# Editing a minibinder against cingulin

The starting design is an 86-residue minibinder that lays its second and third helices against a helical surface of cingulin from Lactococcus chungangensis.

Target sequence: MVNRDKSADERFQYNVKIQHHEQQMDEFSHDFCRYLEQLSRTRDTLRRNFESEMSLREESRDRNAKYDSALEETQYHFRQRLRLFDEQLETGEHLRHKAMHQLDDEREQLLKERNSLPWE

Starting binder: EDEDEDEDEDEDDSELEDLLKKLEENKPELEEEEEDPDEGDFSSQLINIQKYLKRLLKSPKLSKKIKKLILTFLKNNAKVLYEIAP

Predicted structure:
Amino acid sequence: MVNRDKSADERFQYNVKIQHHEQQMDEFSHDFCRYLEQLSRTRDTLRRNFESEMSLREESRDRNAKYDSALEETQYHFRQRLRLFDEQLETGEHLRHKAMHQLDDEREQLLKERNSLPWE
Amino acid sequence: EDEDEDEDEDEDDSELEDLLKKLEENKPELEEEEEDPDEGDFSSQLINIQKYLKRLLKSPKLSKKIKKLILTFLKNNAKVLYEIAP
């Protein structure tokens, strides 16, 4: 029966392609989200470690007021590191959205092609 | 309108590939199934970042434009990881 209906074979091939494409979309989205989550957790850890260090320096500073310039330099370097994480997170979310949009457009095209097959 | 693709610069792809390969070679490991660690361990978080980076490199086939953006993004990630190394 299947051998006599060419539209049934083509429809099956599209369904296989669509299923494979959806699986790749899910895997890509999952890996990208996990990457961004881990990057964000690392950023938060960096911030917490810095805040703990600054608290310890504040206690020492009560006896050494001349450490103000060293403190400012440390804060500047810390902010630069945080900025790198923030920029990567922002760029990553934008890129994830664009890549998923393209993958979804390809999925929609496959559906459109499948749905345009004659029924008979 | 989509015909105005990015200029093809194969050199950037080569440099990015070399950088990522260097990161992977310096880390001979067994990426076993490490579940989501919720601890604040800095080293474990960096290992997980590299793990997901490697899986992103195996991403589905995307257009040349999007693939180039991903490669540029991964090149910037190497810079981020370098800045937090001791």
């Amino acid at each position: 029966m299947v051998n006599r209906d060419k539209s049934a074979d083509e429809r099956f091939q599209y369904n296989v392609k669509i299923q494979h494409h959806e699986q790749q979309m899910d895997e890509f989205s999952h890996d990208f989200c996990r990457y961004l989550e881990q990057l964000s957790r690392t950023r938060d850890t960096l911030r917490r470690n810095f805040e703990s260090e600054m608290s310890l320096r504040e206690e020492s500073r009560d006896r050494n007021a001349k450490y103000d310039s060293a403190l400012e330099e440390t804060q500047y370097h810390f902010r630069q590191r945080l900025r790198l994480f923030d920029e990567q997170l922002e760029t990553g979310e934008h890129l994830r959205h664009k890549a998923m949009h393209q993958l979804d457009d390809e999925r929609e095209q496959l559906l459109k092609e499948r749905n345009s097959l004659p029924w008979e | 309108e989509d015909e105005d693709e990015d200029e093809d610069e194969d050199e950037d792809d080569s440099e990015l590939e070399d950088l990522l390969k260097k990161l992977e070679e310096n880390k001979p490991e067994l990426e076993e199934e490490e579940e989501d660690p919720d601890e604040g361990d800095f080293s474990s978080q960096l290992i997980n970042i590299q793990k997901y980076l490697k899986r992103l490199l195996k991403s589905p086939k995307l257009s040349k434009k999007i693939k180039k953006l991903i490669l540029t993004f991964l090149k910037n990630n190497a810079k981020v990881l370098y800045e937090i190394a001791p």

The binder's helix 2 follows the target from Phe28 to Leu46, while helix 3 meets the target's Leu84 to Ala99 stretch. All structures and outcomes here are computed, and none comes from an experiment. Each round edits the parent, the best design so far, and residues belong to the binder unless marked as the target's.

## Round 1: Asp38Glu and Leu69Phe

Loop residue Asp38 has no lasting contact, while Leu69 in helix 3 rests on target Leu95, so what does enlarging both do? The modelled interface deteriorates. Phe69 also reaches target His94 and Lys98, but the binder shifts, perhaps to accommodate the ring.

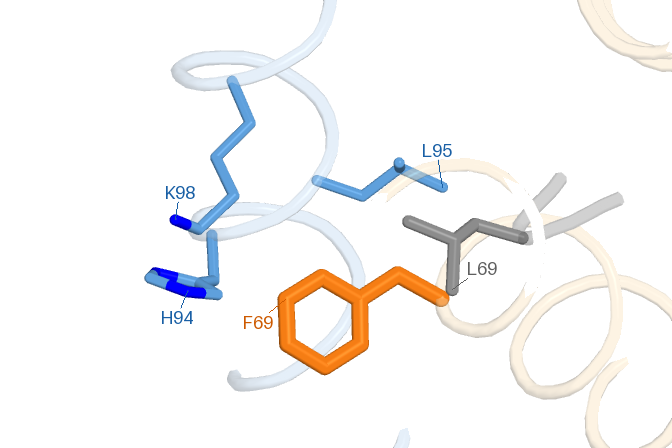
Leu69Phe, old side chain gray and new orange, with target His94, Leu95 and Lys98 in blue. In every panel, a dashed line is a polar contact in that particular model; a bond that most other predictions lack is treated as absent in the text.

## Round 2: Ser59Asp and Val80Arg

What if charges replace Ser59, an unengaged loop residue, and Val80, which meets target Leu84, Phe85 and Gln88? Predicted affinity decreases sharply, and the binder cannot be placed reliably. Arginine may suit that largely hydrophobic patch poorly, though Asp59 could share the blame.

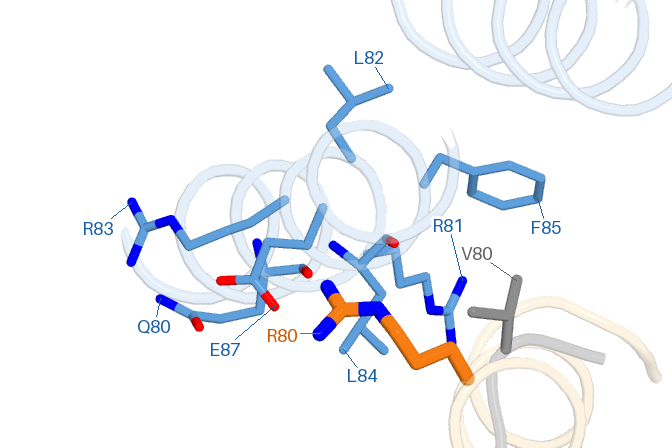
Val80Arg, overlaid on the parent's pose, near target Arg81, Leu84 and Phe85.

## Round 3: Asp36Lys and Leu56Lys

Can lysine replace both Asp36, free in a loop, and Leu56, set against target Phe28, Asp31 and Phe32? The pair is predicted to weaken binding. The binder moves and Lys56 only grazes target Leu103, suggesting that the aromatic rings prefer a nonpolar neighbour.

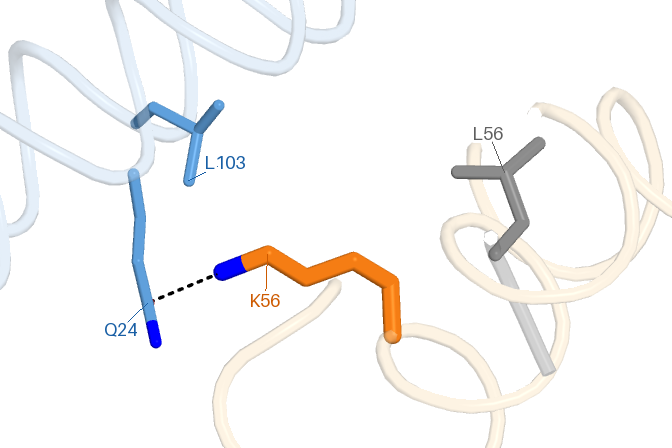
Leu56Lys with target Gln24 and Leu103, the parent overlaid on the new pose.

## Round 4: Leu62Thr

Loop residue Leu62 brushes target Phe28 and Gln102, so how does a small polar replacement fare? Predicted affinity is essentially unchanged, and the parent stays. Thr62 hydrogen-bonds to target Gln102, possibly offsetting the lost hydrophobic surface.

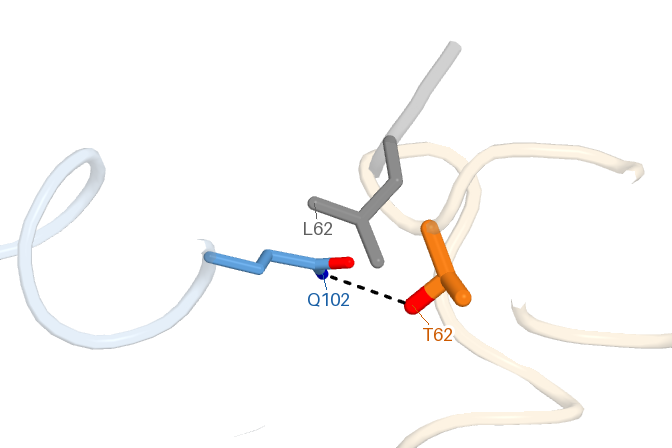
Leu62Thr with target Gln102, the parent overlaid on the new pose.

## Round 5: Phe73Leu

What follows from shrinking Phe73, which reaches from helix 3 to target Phe32, Tyr35, Gln88, Thr91, Gly92 and Leu95? The modelled interface improves, and this design becomes the parent.

Leu73 keeps target Tyr35, Gln88 and Thr91. The binder resettles, bringing Leu46 onto target Phe85 and Ile66 onto target Leu95, while Asn77 loses its hydrogen bond to target Tyr35. The smaller side chain may let both helices seat more comfortably.

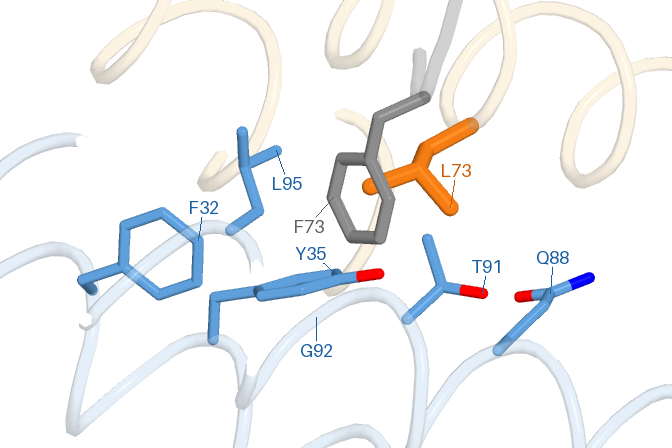
Phe73Leu among target Phe32, Tyr35, Gln88, Thr91 and Leu95.

## Round 6: Tyr52Trp and Ile84Gly

Tyr52 in helix 2 lies against target Arg34, Tyr35 and Gln38, hydrogen-bonding to the arginine, while Ile84 skims target Arg81. How do a larger ring and a glycine compare? They score below the parent. Trp52 reaches target Asp31 but loses the hydrogen bond, and glycine may loosen the end of helix 3.

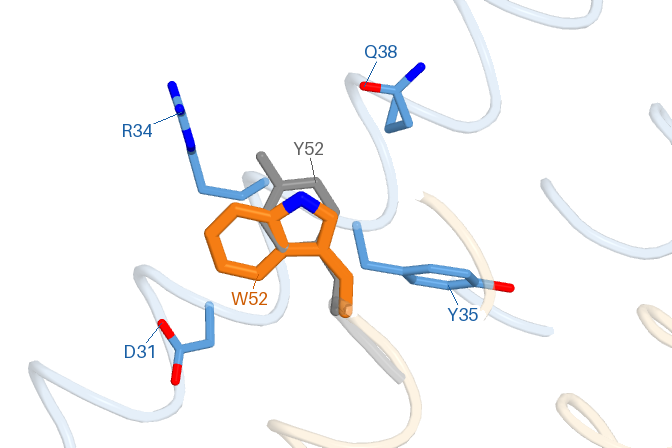
Tyr52Trp beside target Asp31, Arg34, Tyr35 and Gln38.

## Round 7: Phe42Trp and Glu83Phe

Phe42 nestles among target Thr42, Leu46 and Phe85, and Glu83 forms a salt bridge with target Arg81. What does aromatic bulk do here? It is expected to hurt badly, and no dependable placement emerges. Tryptophan may crowd its site, and phenylalanine cannot supply the charge pairing.

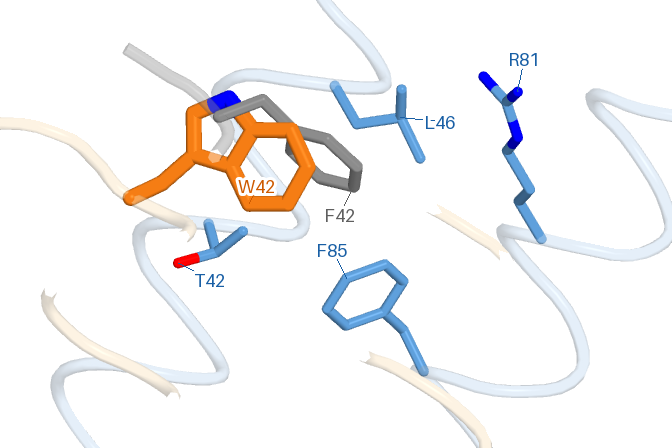
Phe42Trp with target Thr42, Leu46, Arg81 and Phe85.

## Round 8: Ile70Tyr and Glu83Asp

What about enlarging Ile70, in light contact with target Leu95, while shortening Glu83, the partner of target Arg81? The variant scores far below the parent, leaving its position uncertain. Tyrosine might not fit, or aspartate might fall short of the arginine.

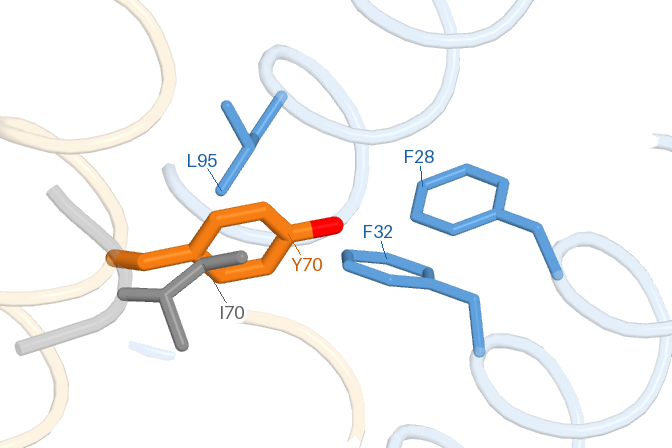
Ile70Tyr near target Phe28, Phe32 and Leu95.

## Round 9: Ile70Val

Does trimming one carbon from Ile70, at the edge of target Leu95, matter? Predicted affinity decreases steeply. Val70 makes the same faint contact, so the contacts do not explain the loss. Isoleucine's shape may support the binder's own fold.

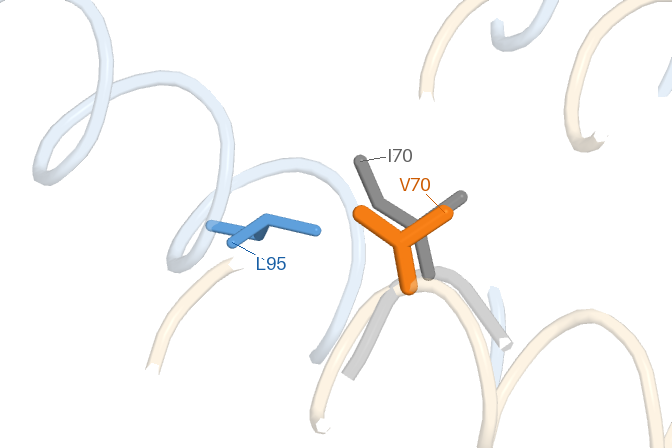
Ile70Val beside target Leu95.

## Round 10: Leu46Glu and Pro60Lys

Leu46 in helix 2 leans on target Phe85, and loop residue Pro60 on target Gln24. How do charged replacements fare? The modelled interface deteriorates greatly. Neither holds a contact, the binder shifts, and Phe42 also leaves target Phe85. Burying a carboxylate beside that ring is probably costly, and losing proline may slacken the loop.

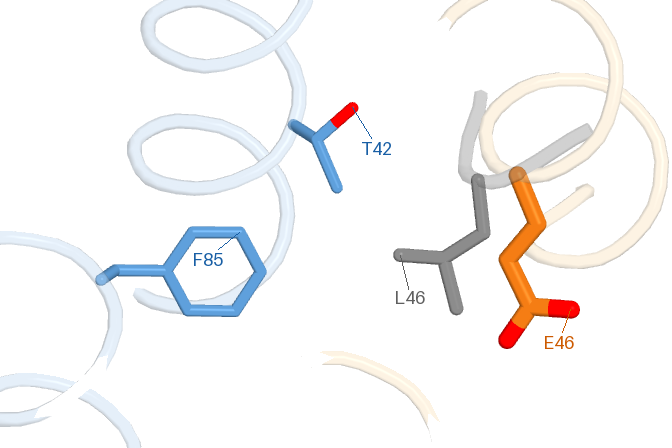
Leu46Glu with target Thr42 and Phe85.

## Round 11: Asn48Gly and Pro60Gly

What happens when glycine replaces Asn48, against target Gln38, and Pro60, against target Gln24? The edits are predicted to weaken binding. Both contacts fade, as does the hydrogen bond from Gln45 to target Thr42. Lost surface and added flexibility are plausible causes.

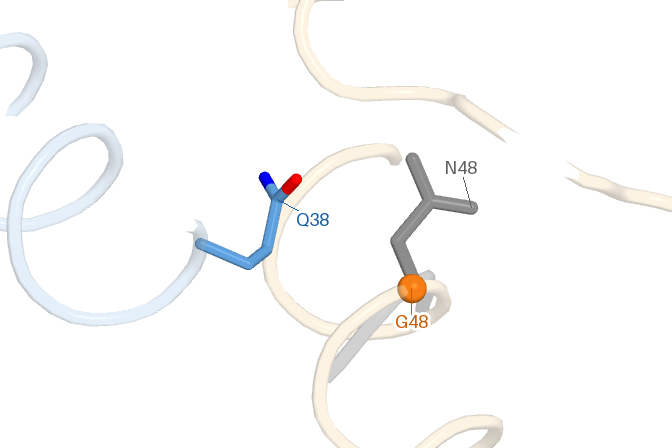
Asn48Gly beside target Gln38.

## Round 12: Pro37Tyr and Ser63Tyr

Pro37 touches target Gln38 and Arg41, and Ser63 hydrogen-bonds to target Gln102. Do these loop positions suit tyrosine? The pair is expected to hurt. Tyr63 still holds target Gln102, with a backbone hydrogen bond, but Tyr37 disengages, which may account for the decline.

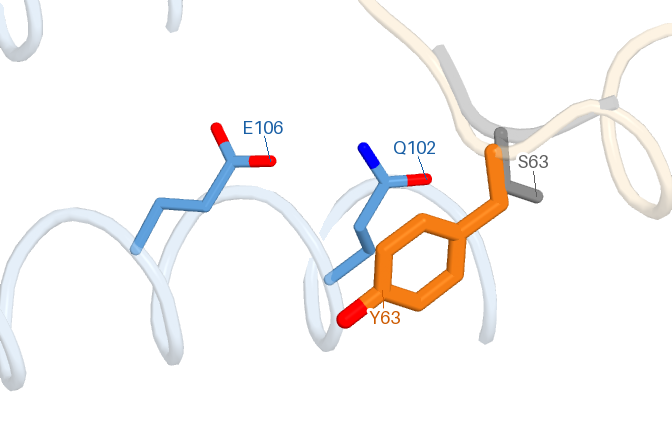
Ser63Tyr near target Gln102 and Glu106.

## Round 13: Lys61Phe and Leu73Met

Loop residue Lys61 grazes target residues including Gln24 and Leu103, while Leu73 meets target Tyr35, Gln88 and Thr91. What do phenylalanine and methionine bring? Predicted affinity falls far. Phe61 gains target Phe28 as Ser59 loses it, and Met73 trades target Gln88 for target Leu95. These contacts offer no clear explanation, and neither edit is isolated.

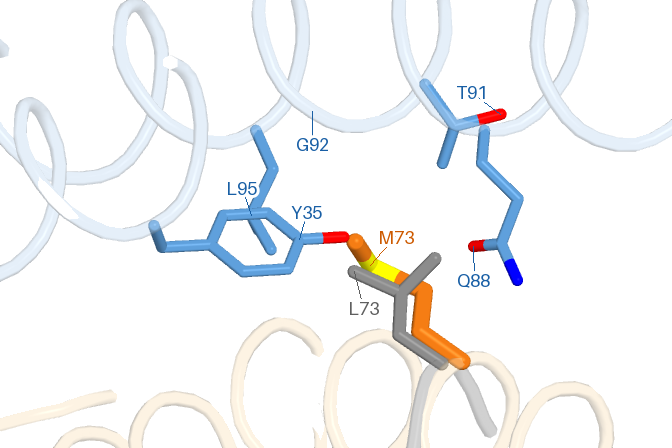
Leu73Met among target Tyr35, Gln88, Thr91 and Leu95.

## Round 14: Tyr52Ile and Leu69Ala

What comes of shrinking both Tyr52, against target Arg34, Tyr35 and Gln38, and Leu69, against target Leu95? The pair is predicted to strengthen binding, and both edits pass into the parent.

Ile52 keeps target Arg34 and Tyr35 without tyrosine's hydrogen bond, and Ala69 still reaches target Leu95. Compact nonpolar side chains may let the helices fit more easily. That agrees with rounds 1 and 6, although neither position is ever edited alone.

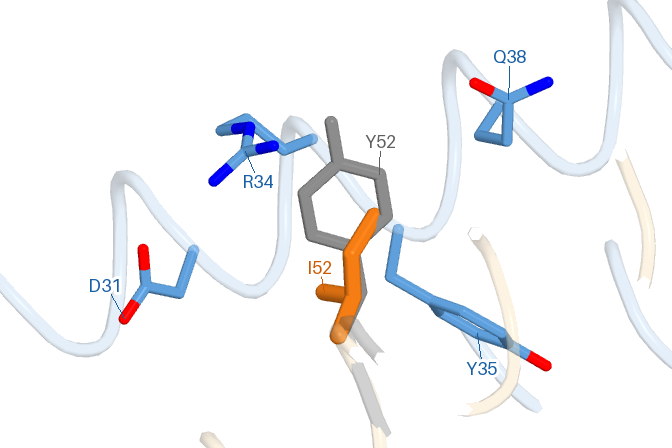
Tyr52Ile beside target Asp31, Arg34, Tyr35 and Gln38.

## Round 15: Lys65Thr and Asn77Thr

Neither Lys65 nor Asn77 now engages the target steadily, so can helix 3 take threonine at both? The design scores far below the parent. Thr77 hydrogen-bonds to target Tyr35, but Asn48 loses target Gln38 and Ile52 loses target Arg34. Threonine's branching near the backbone may strain the helix.

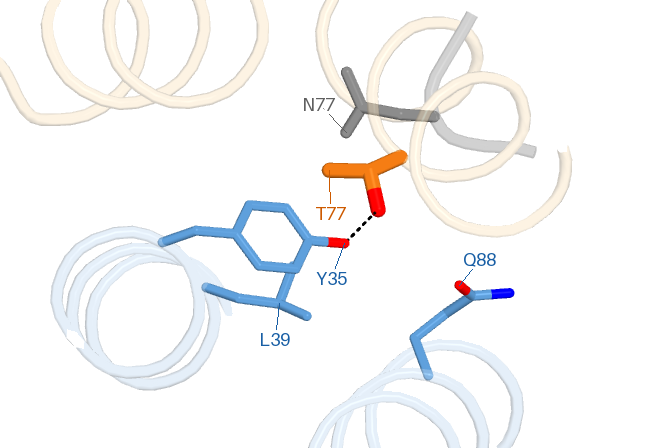
Asn77Thr with target Tyr35, Leu39 and Gln88.

## Round 16: Asn76Gly and Ile84Met

Asn76 and Ile84 only skim target Gln88 and Arg81, respectively, so what do glycine and methionine change? The modelled interface deteriorates. Both light contacts persist, while Asn48 slips from target Gln38. Glycine may destabilize helix 3.

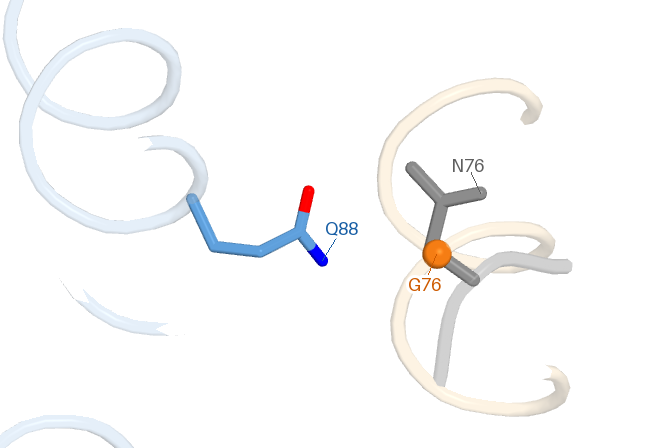
Asn76Gly beside target Gln88.

## Round 17: Leu56Met

Can methionine stand in for Leu56 against target Phe28, Asp31 and Phe32? The edit is predicted to weaken binding greatly. Met56 has the same neighbours, so its contacts leave the result unexplained. Together with round 3, this suggests that leucine's shape matters as well as its hydrophobicity.

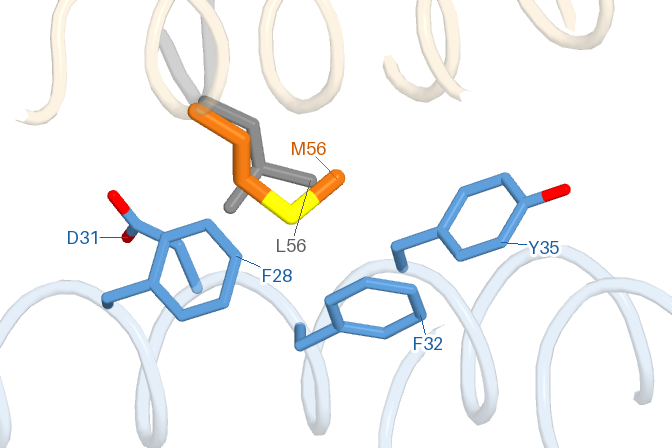
Leu56Met with target Phe28, Asp31, Phe32 and Tyr35.

## The final design

The best design comes from round 14 and carries Tyr52Ile, Leu69Ala and Phe73Leu. Its modelled interface scores far above the starting one and is predicted with confidence.

Final binder: EDEDEDEDEDEDDSELEDLLKKLEENKPELEEEEEDPDEGDFSSQLINIQKILKRLLKSPKLSKKIKKAILTLLKNNAKVLYEIAP

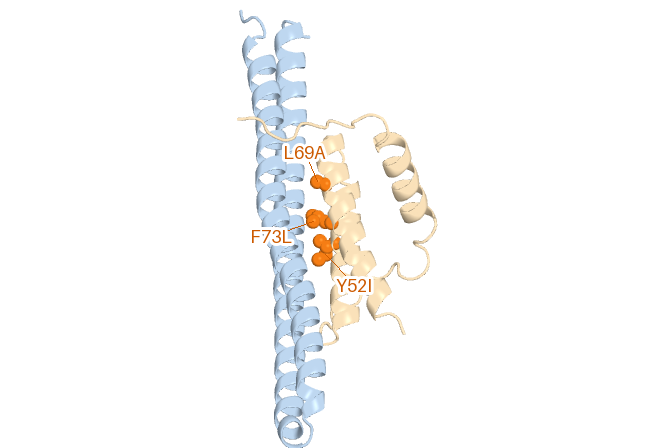
The final complex, target pale blue and binder pale orange, with Tyr52Ile, Leu69Ala and Phe73Leu as orange spheres.

## What this target wants

The predictions favor a hydrophobic face on helix 2: Phe42 and Leu46 against target Thr42 and Phe85; Ile49, Ile52 and Leu53 around target Tyr35; and Leu56 against target Phe28 and Phe32. On helix 3 they favor Leu73 beside target Tyr35, Ile66 and Ala69 against target Leu95, and isoleucine kept at position 70.

Polar partners border this core. Gln45, Asn48 and Ser63 hydrogen-bond to target Thr45, Gln38 and Gln102, respectively, while Arg55 and Glu83 form salt bridges with target Asp31 and Arg81.

The predictions disfavor even the conservative swaps tried at Leu56 and Ile70. Paired edits also argue, less conclusively, against charges at positions 46, 56 and 80, bulkier side chains at 42, 52 and 69, and glycine or threonine within the helices. Overall, they favor a comfortable fit over extra contacts.